The target was an SCP domain-containing protein from Pteriomorphia, the bivalve group that includes mussels and oysters, and the sequence used may cover just one domain. Its binding site was a largely helical surface, with hydrophobic side chains set among charged ones and loops alongside.

Target sequence: MVRSHNALRQCHGCSDLSQAEDLSKDAQMWADIIAEKGFLQYSELSGRGENIIFLDTNGLDPTGAEVTKMWYGQQKFHDFNNPRWRKDTMNFSQVVWRSTSEIGVGVAKIKGRDKMVVVAQYRPAGNGNMPGEFRKNVPPPHQ

Starting binder, a 113-residue nanobody: QVQLQESGGGLVQAGGSLRLSCAASGNVTFGALAGWYRQAPGKEREFVAAITKDGTAYYADSVKGRFTISRDNAKNTVYLQMNSLKPEDTAVYYCASSKGNYWGQGTQVTVSS

Here is the predicted structure of the unmutated complex.
Amino acid sequence: MVRSHNALRQCHGCSDLSQAEDLSKDAQMWADIIAEKGFLQYSELSGRGENIIFLDTNGLDPTGAEVTKMWYGQQKFHDFNNPRWRKDTMNFSQVVWRSTSEIGVGVAKIKGRDKMVVVAQYRPAGNGNMPGEFRKNVPPPHQ
Amino acid sequence: QVQLQESGGGLVQAGGSLRLSCAASGNVTFGALAGWYRQAPGKEREFVAAITKDGTAYYADSVKGRFTISRDNAKNTVYLQMNSLKPEDTAVYYCASSKGNYWGQGTQVTVSS
């Protein structure tokens, strides 16, 4: 997870994330909570960015790189010429958010189903929508 | 070094009540989430309840309406009030936090029929 985030962040000229143990423990507990609920709900923990995905496992757990790619793939809907908050790009923008420095990850299986949930938490939180924040924090990829 | 210490377990008849406590030792406080898990013999550890720093509580379906989680941030302590206990609640109960040791040592709860 962390290495795949950092490879993509480097493509956008952003610094590497480091793993934070407290974020990973919070992300794990939140993953367990929403695995019980069976539907997506954000934790809304203060000062935390958060990416969540529910996945069918079909007997194979996805890799951290595969999950990162699913979140990053929202880039195709992002407009670098008019960068702003969008629900359909918010996973991508958090992956590459320039001022974010830390990540933690939790994973839980959903009881009685071949499904799982992955929660990533980030600090400082991304996706702030004050004027200029998206342009500053979601730079286009190097080319 | 941070330790989580559970207490309040014991033997109780079905329909009875117990109150579990979890204290964090040292200068470390509970983090943004604190919670309880349990493990019965021969079973995987399962989620029971969690509480945010702001007091929002979440419960496993199997304990909703019977268990209440609370936290006292000033005392650095998390509680689990367990009412209407059933034999299937028999397990070792562990507290968990984002700070320090993720798992405590556990406290045994045994519910007799």

Residues were numbered sequentially along each chain, without an antibody numbering scheme. All structures and effects on binding were evaluated computationally, and none was measured.

In the starting model, binder L33 in CDR1 lay against target D26, M29 and L45. In CDR2, binder A50 met target M29 and I33, while binder Y58 covered target W30, I33 and K37. CDR3 hydrogen-bonded to target K25 and D26, and the framework reached target D32, I33, E36 and K111. Every round applied a few swaps to the binder serving as the current lead.

In round 1, the K99->F + N101->D variant was set against the starting design, and its predicted binding was inferior. Binder K99 had only grazed target D22, and F99 grazed target K25 instead. Position 101, also in CDR3, brushed target K25 with either side chain. Such faint contacts explained little, though losing a positive charge near an acidic residue may have mattered.

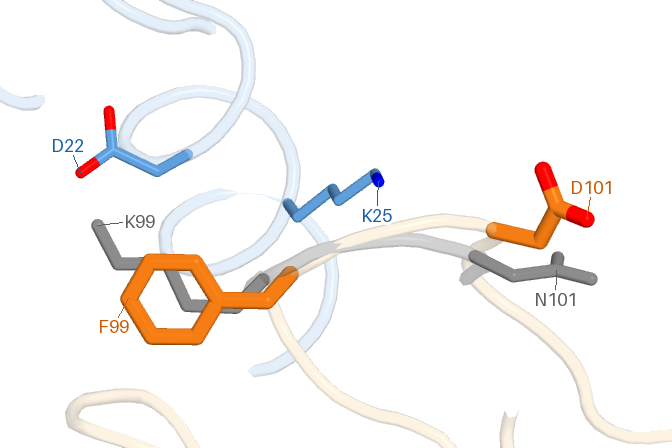
K99->F + N101->D near target D22 and K25, with old side chains gray, new ones orange and target residues blue. The close-ups each come from a single predicted structure, whose polar contacts are dashed; the text goes by what most predictions agree on, which may be fewer bonds.

The computed outcome of round 2, A32->L + G100->Y + N101->R, was a loss of binding. Binder L32 kept alanine's contact with target L45 and extended to target R48. Binder Y100 retained glycine's backbone hydrogen bond to target K25, while binder R101 formed its own and a salt bridge to target E21. The added contacts did not account for the decline, and the variant was dropped.

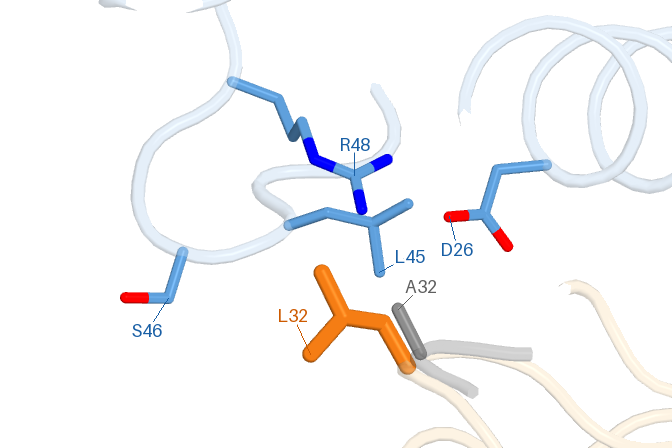
A32->L beside target D26, L45 and R48.

With T56->R + Y58->F in round 3, the modelled complex was likely tighter than the starting one. Binder T56 in CDR2 had made no lasting contact, whereas the long arginine donated hydrogen bonds to the backbone of target loop residues S43 and E44. Binder F58 covered target W30, I33 and K37 as tyrosine had, so the hydroxyl seemed dispensable. The new loop contact was a plausible source of the gain, but neither swap was tested alone. Both entered the current lead.

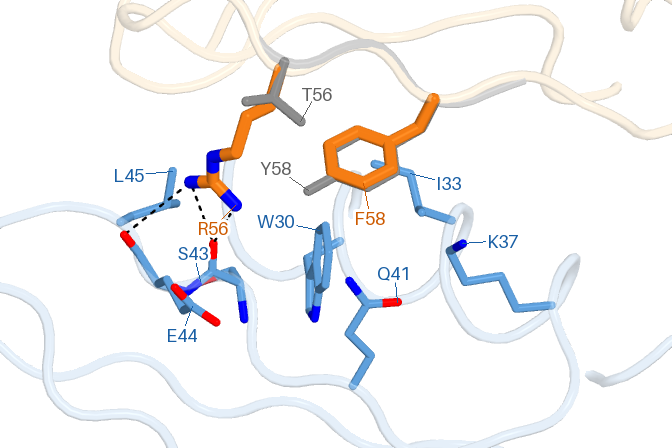
T56->R + Y58->F with target W30, I33, K37, S43 and E44.

In round 4, the model suggested that L33->W + Y102->W left affinity much lower than before. In the current lead, binder L33 rested on target D26, M29 and L45, with a backbone hydrogen bond to D26. Tryptophan reached target W30 and I33 but lost L45 and that bond. Binder Y102 in CDR3 had no stable contact, while W102 met target K25 and Q28. Elsewhere, binder A50 left target I33 and binder S98 left target D22, suggesting that the bulky rings disturbed the surrounding fit.

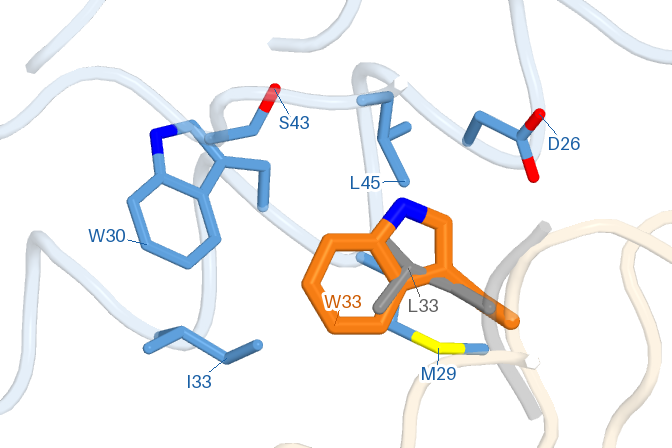
L33->W among target D26, M29, W30, I33 and L45.

Round 5's G35->E + S97->N made predicted binding far weaker. Binder G35 in CDR1 had lightly touched target M29, and binder S97 in CDR3 had skimmed target K25. The variant could not be placed reliably, so its contacts were unknown. A charged side chain beside methionine, where glycine needed almost no room, was one possible cause.

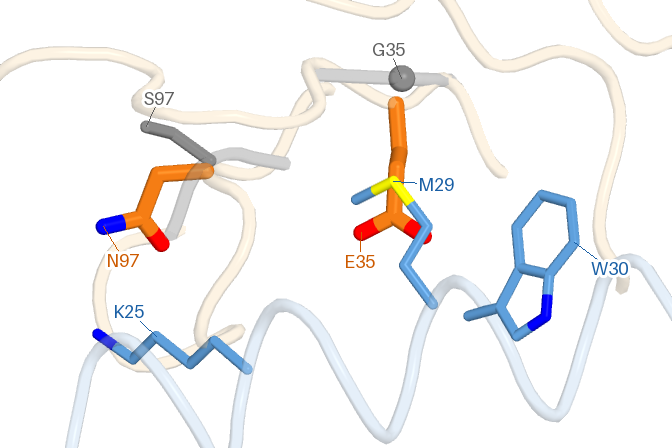
G35->E + S97->N laid onto the earlier design's pose, near target K25, M29 and W30.

In round 6, F58->I + S98->R proved far inferior to the current lead in predicted binding. Binder I58 still met target W30 and I33 but missed K37, which the longer ring had covered. Binder S98 in CDR3 had nestled against target D22 and D26, hydrogen-bonding to the latter. Arginine held neither, despite its complementary charge. The binder shifted, separating its A50 from target I33 and breaking its D61 backbone bond to target E36.

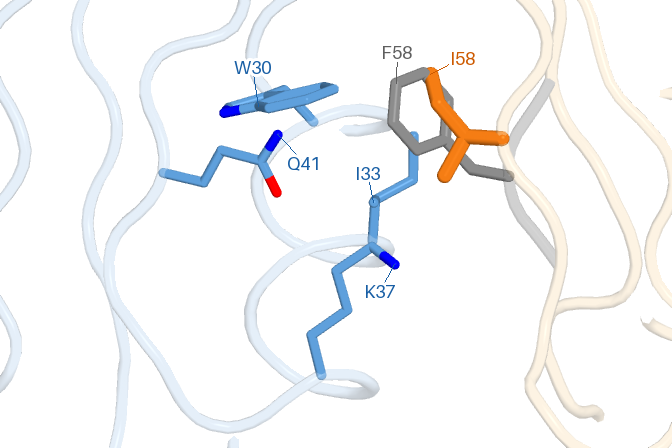
F58->I beside target W30, I33 and K37.

The predicted outcome of round 7, L33->K + Y59->W + S98->D, was a large loss of binding. No dependable binding arrangement emerged. The swaps put a charge where leucine had faced target M29 and L45, and an acid where serine had faced target D22 and D26, both plausibly unfavorable. Binder Y59 in CDR2 had only skirted target E36, and tryptophan's effect there remained unclear.

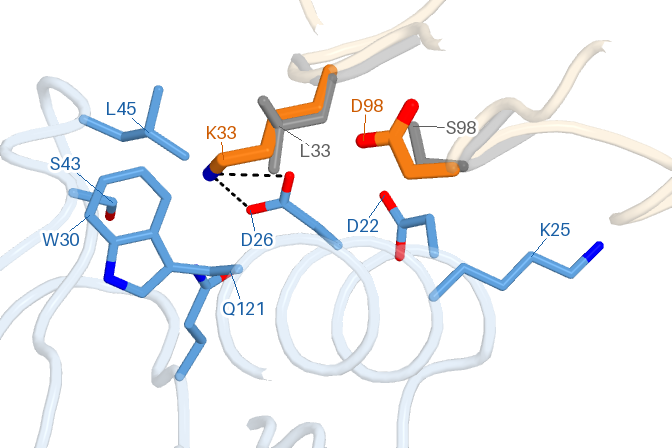
L33->K + S98->D with target D22, K25, D26 and L45.

The complex bearing L33->A + S98->Y in round 8 was expected to be much looser than with the current lead. Its geometry was too uncertain to assign contacts. Alanine was probably too short to span target M29 and L45, and tyrosine may have been too large for serine's place beside target D26.

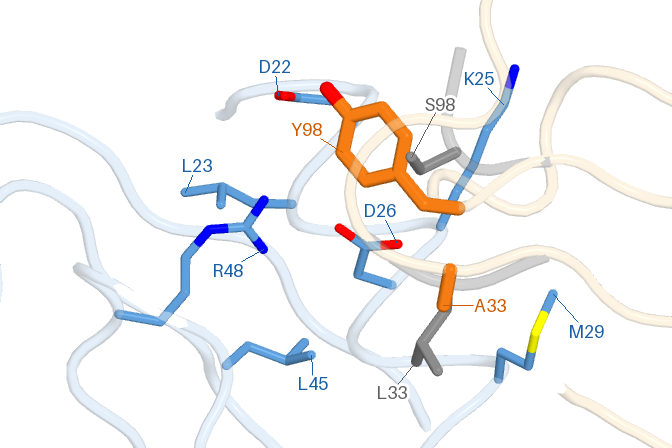
L33->A + S98->Y laid onto the earlier design's pose, near target D22, D26, M29 and L45.

For round 9, the model put affinity with L33->F + Y102->F below that of the current lead. Binder F33 kept leucine's packing partners and added target W30 and I33, but the backbone bond to target D26 disappeared. Position 102 stayed disengaged, and binder S98 traded target D22 for K25. The rigid ring may have fitted less well despite touching more of the surface.

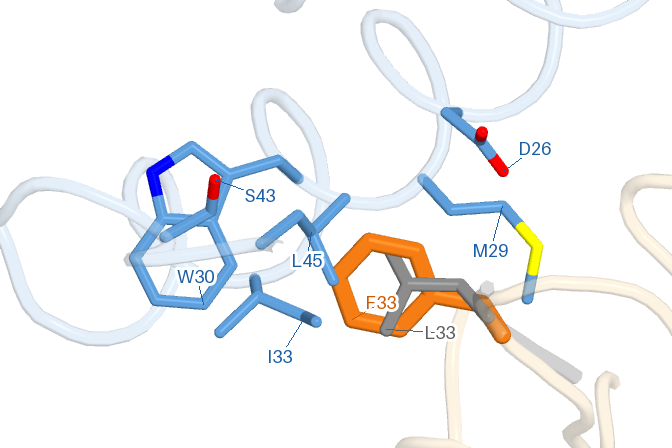
L33->F among target D26, M29, W30, I33 and L45.

L33->F + F58->E + Y102->I, in round 10, weakened computed binding sharply. Binder F33 again added target W30 without the backbone bond to D26, and binder I102 picked up target K25. Binder E58 kept target I33 and formed a salt bridge with K37, but lost W30. Since the drop exceeded round 9's, the charge pair was probably a poor substitute for aromatic packing, although position 102 also differed.

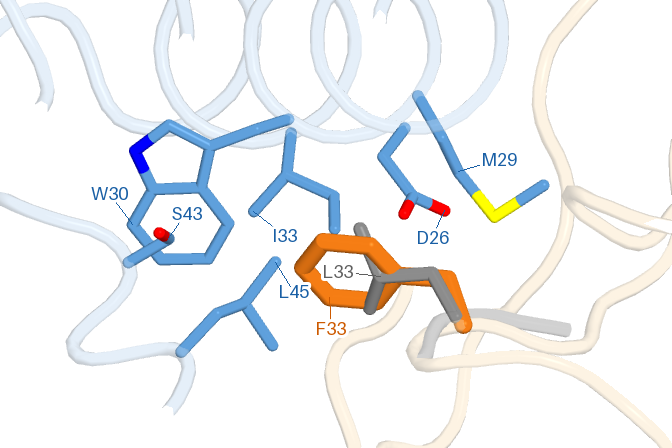
L33->F with target D26, M29, W30 and L45.

Set against the current lead in round 11, L33->I + F58->S + S98->D showed far poorer predicted binding. The model found no convincing placement. Serine removed the ring that had covered target W30, I33 and K37, aspartate risked repelling target D22 and D26, and isoleucine moved the branch at position 33 closer to the backbone. Their separate effects could not be resolved.

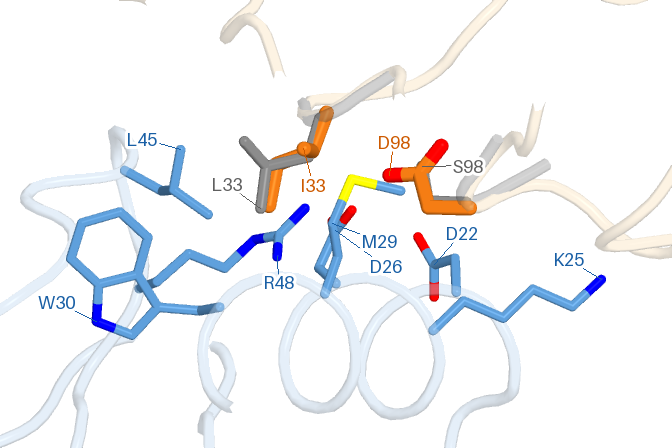
L33->I + S98->D laid onto the earlier design's pose, near target D22, D26, M29 and L45.

Round 12, L33->Y + F58->Y + Y102->Q, resulted in a steep loss of predicted binding. Binder Y33 retained leucine's packing and added target W30, but lacked the backbone bond to D26. The restored Y58 missed target K37, and Q102, like the tyrosine before it, found no steady partner. Binder A50 and S98 lost target I33 and D22, respectively, as in round 4, again suggesting that a large ring at 33 disrupted the fit.

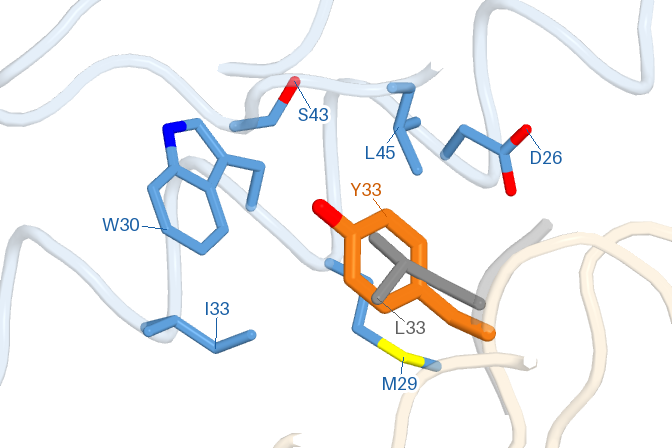
L33->Y among target D26, M29, W30 and L45.

With G35->F + A50->F in round 13, the modelled complex was likely far looser than the current lead's. No trustworthy structure was obtained. Both small binder residues had faced target M29, with A50 also touching target I33, so there was probably too little room for the rings.

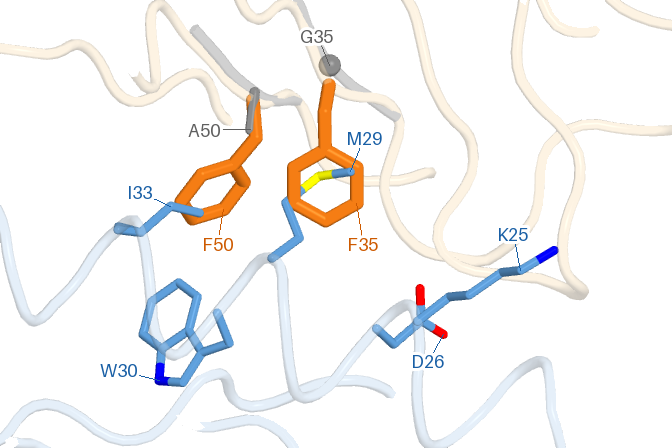
G35->F + A50->F laid onto the earlier design's pose, near target M29, W30 and I33.

In round 14, the model indicated that S97->E + G100->Y lowered affinity. Binder E97, like serine, merely brushed target K25 and formed no salt bridge. Binder Y100 lost glycine's backbone bond to that lysine, and binder L33 lost its bond to target D26, though binder S98 gained packing against target K25. Glycine's flexibility may have suited this loop, but tyrosine had kept the bond in round 2, so it was not simply incompatible.

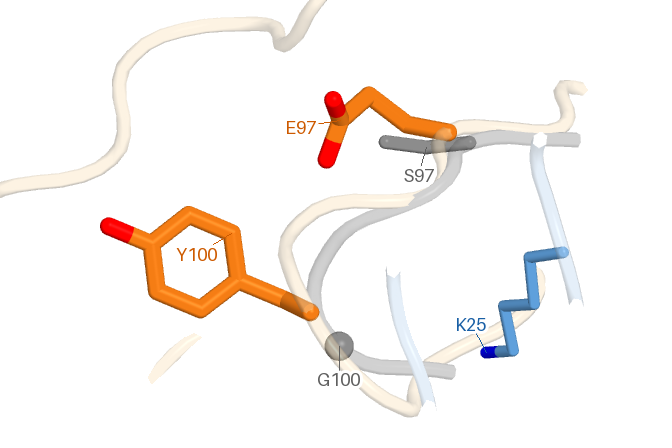
S97->E + G100->Y beside target K25.

In round 15, F30->L + A32->S + L33->M made predicted binding stronger. Position 30 in CDR1 had no persistent target contact before or after. Binder S32 stayed on target L45, and its hydroxyl added a hydrogen bond to target R48. Flexible, unbranched M33 kept leucine's packing on target D26, M29 and L45. The backbone bond to target D26 and binder S98's contact with target D22 were both lost, so neither appeared essential. No single swap could be credited, and all three were carried forward.

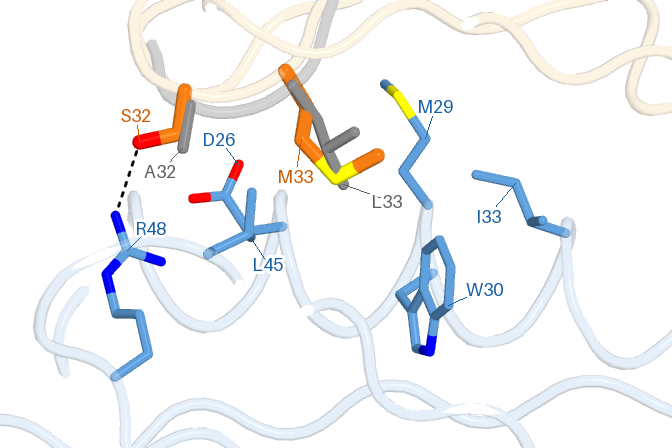
A32->S + L33->M with target D26, M29, L45 and R48.

The best design overall thus combined F30->L + A32->S + L33->M + T56->R + Y58->F. Its predicted binding was far better than the start's, and its interface was modelled with confidence.

Final sequence: QVQLQESGGGLVQAGGSLRLSCAASGNVTLGSMAGWYRQAPGKEREFVAAITKDGRAFYADSVKGRFTISRDNAKNTVYLQMNSLKPEDTAVYYCASSKGNYWGQGTQVTVSS

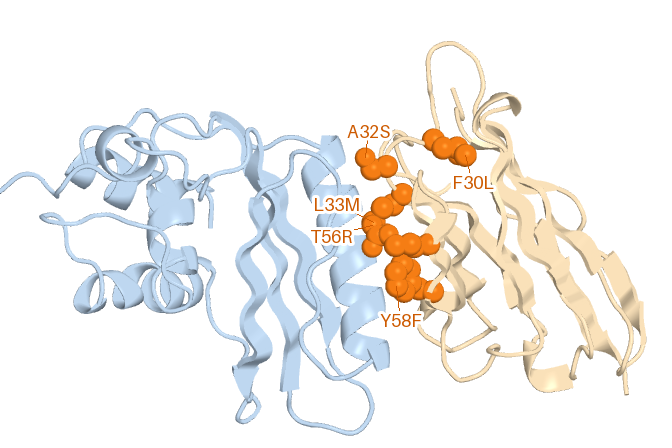
The whole final complex, with the target pale blue, the binder pale orange and side chains that differ from the start as orange spheres.

The predictions favored a close fit over the hydrophobic patch formed by target M29, W30, I33 and L45. That meant a medium, flexible, nonpolar side chain at binder position 33, an aromatic ring at 58, and small residues at 35 and 50. Around the patch, the preferred design placed binder S32 against target R48, binder R56 against the backbone of target S43, binder S98 against target D26, binder K99 against target D22, and the binder G100 backbone against target K25. The untested framework residues Y37, E46 and F47 retained their contacts with target D32, K111 and I33, respectively.

Because swaps always came in groups, the cautions were inferences. The predictions disfavored designs with rings, charge or a much smaller residue at binder position 33, no ring at 58, bulk at 35 or 50, and large or acidic side chains at 98. Extra contacts, even salt bridges, did not reliably improve predicted binding.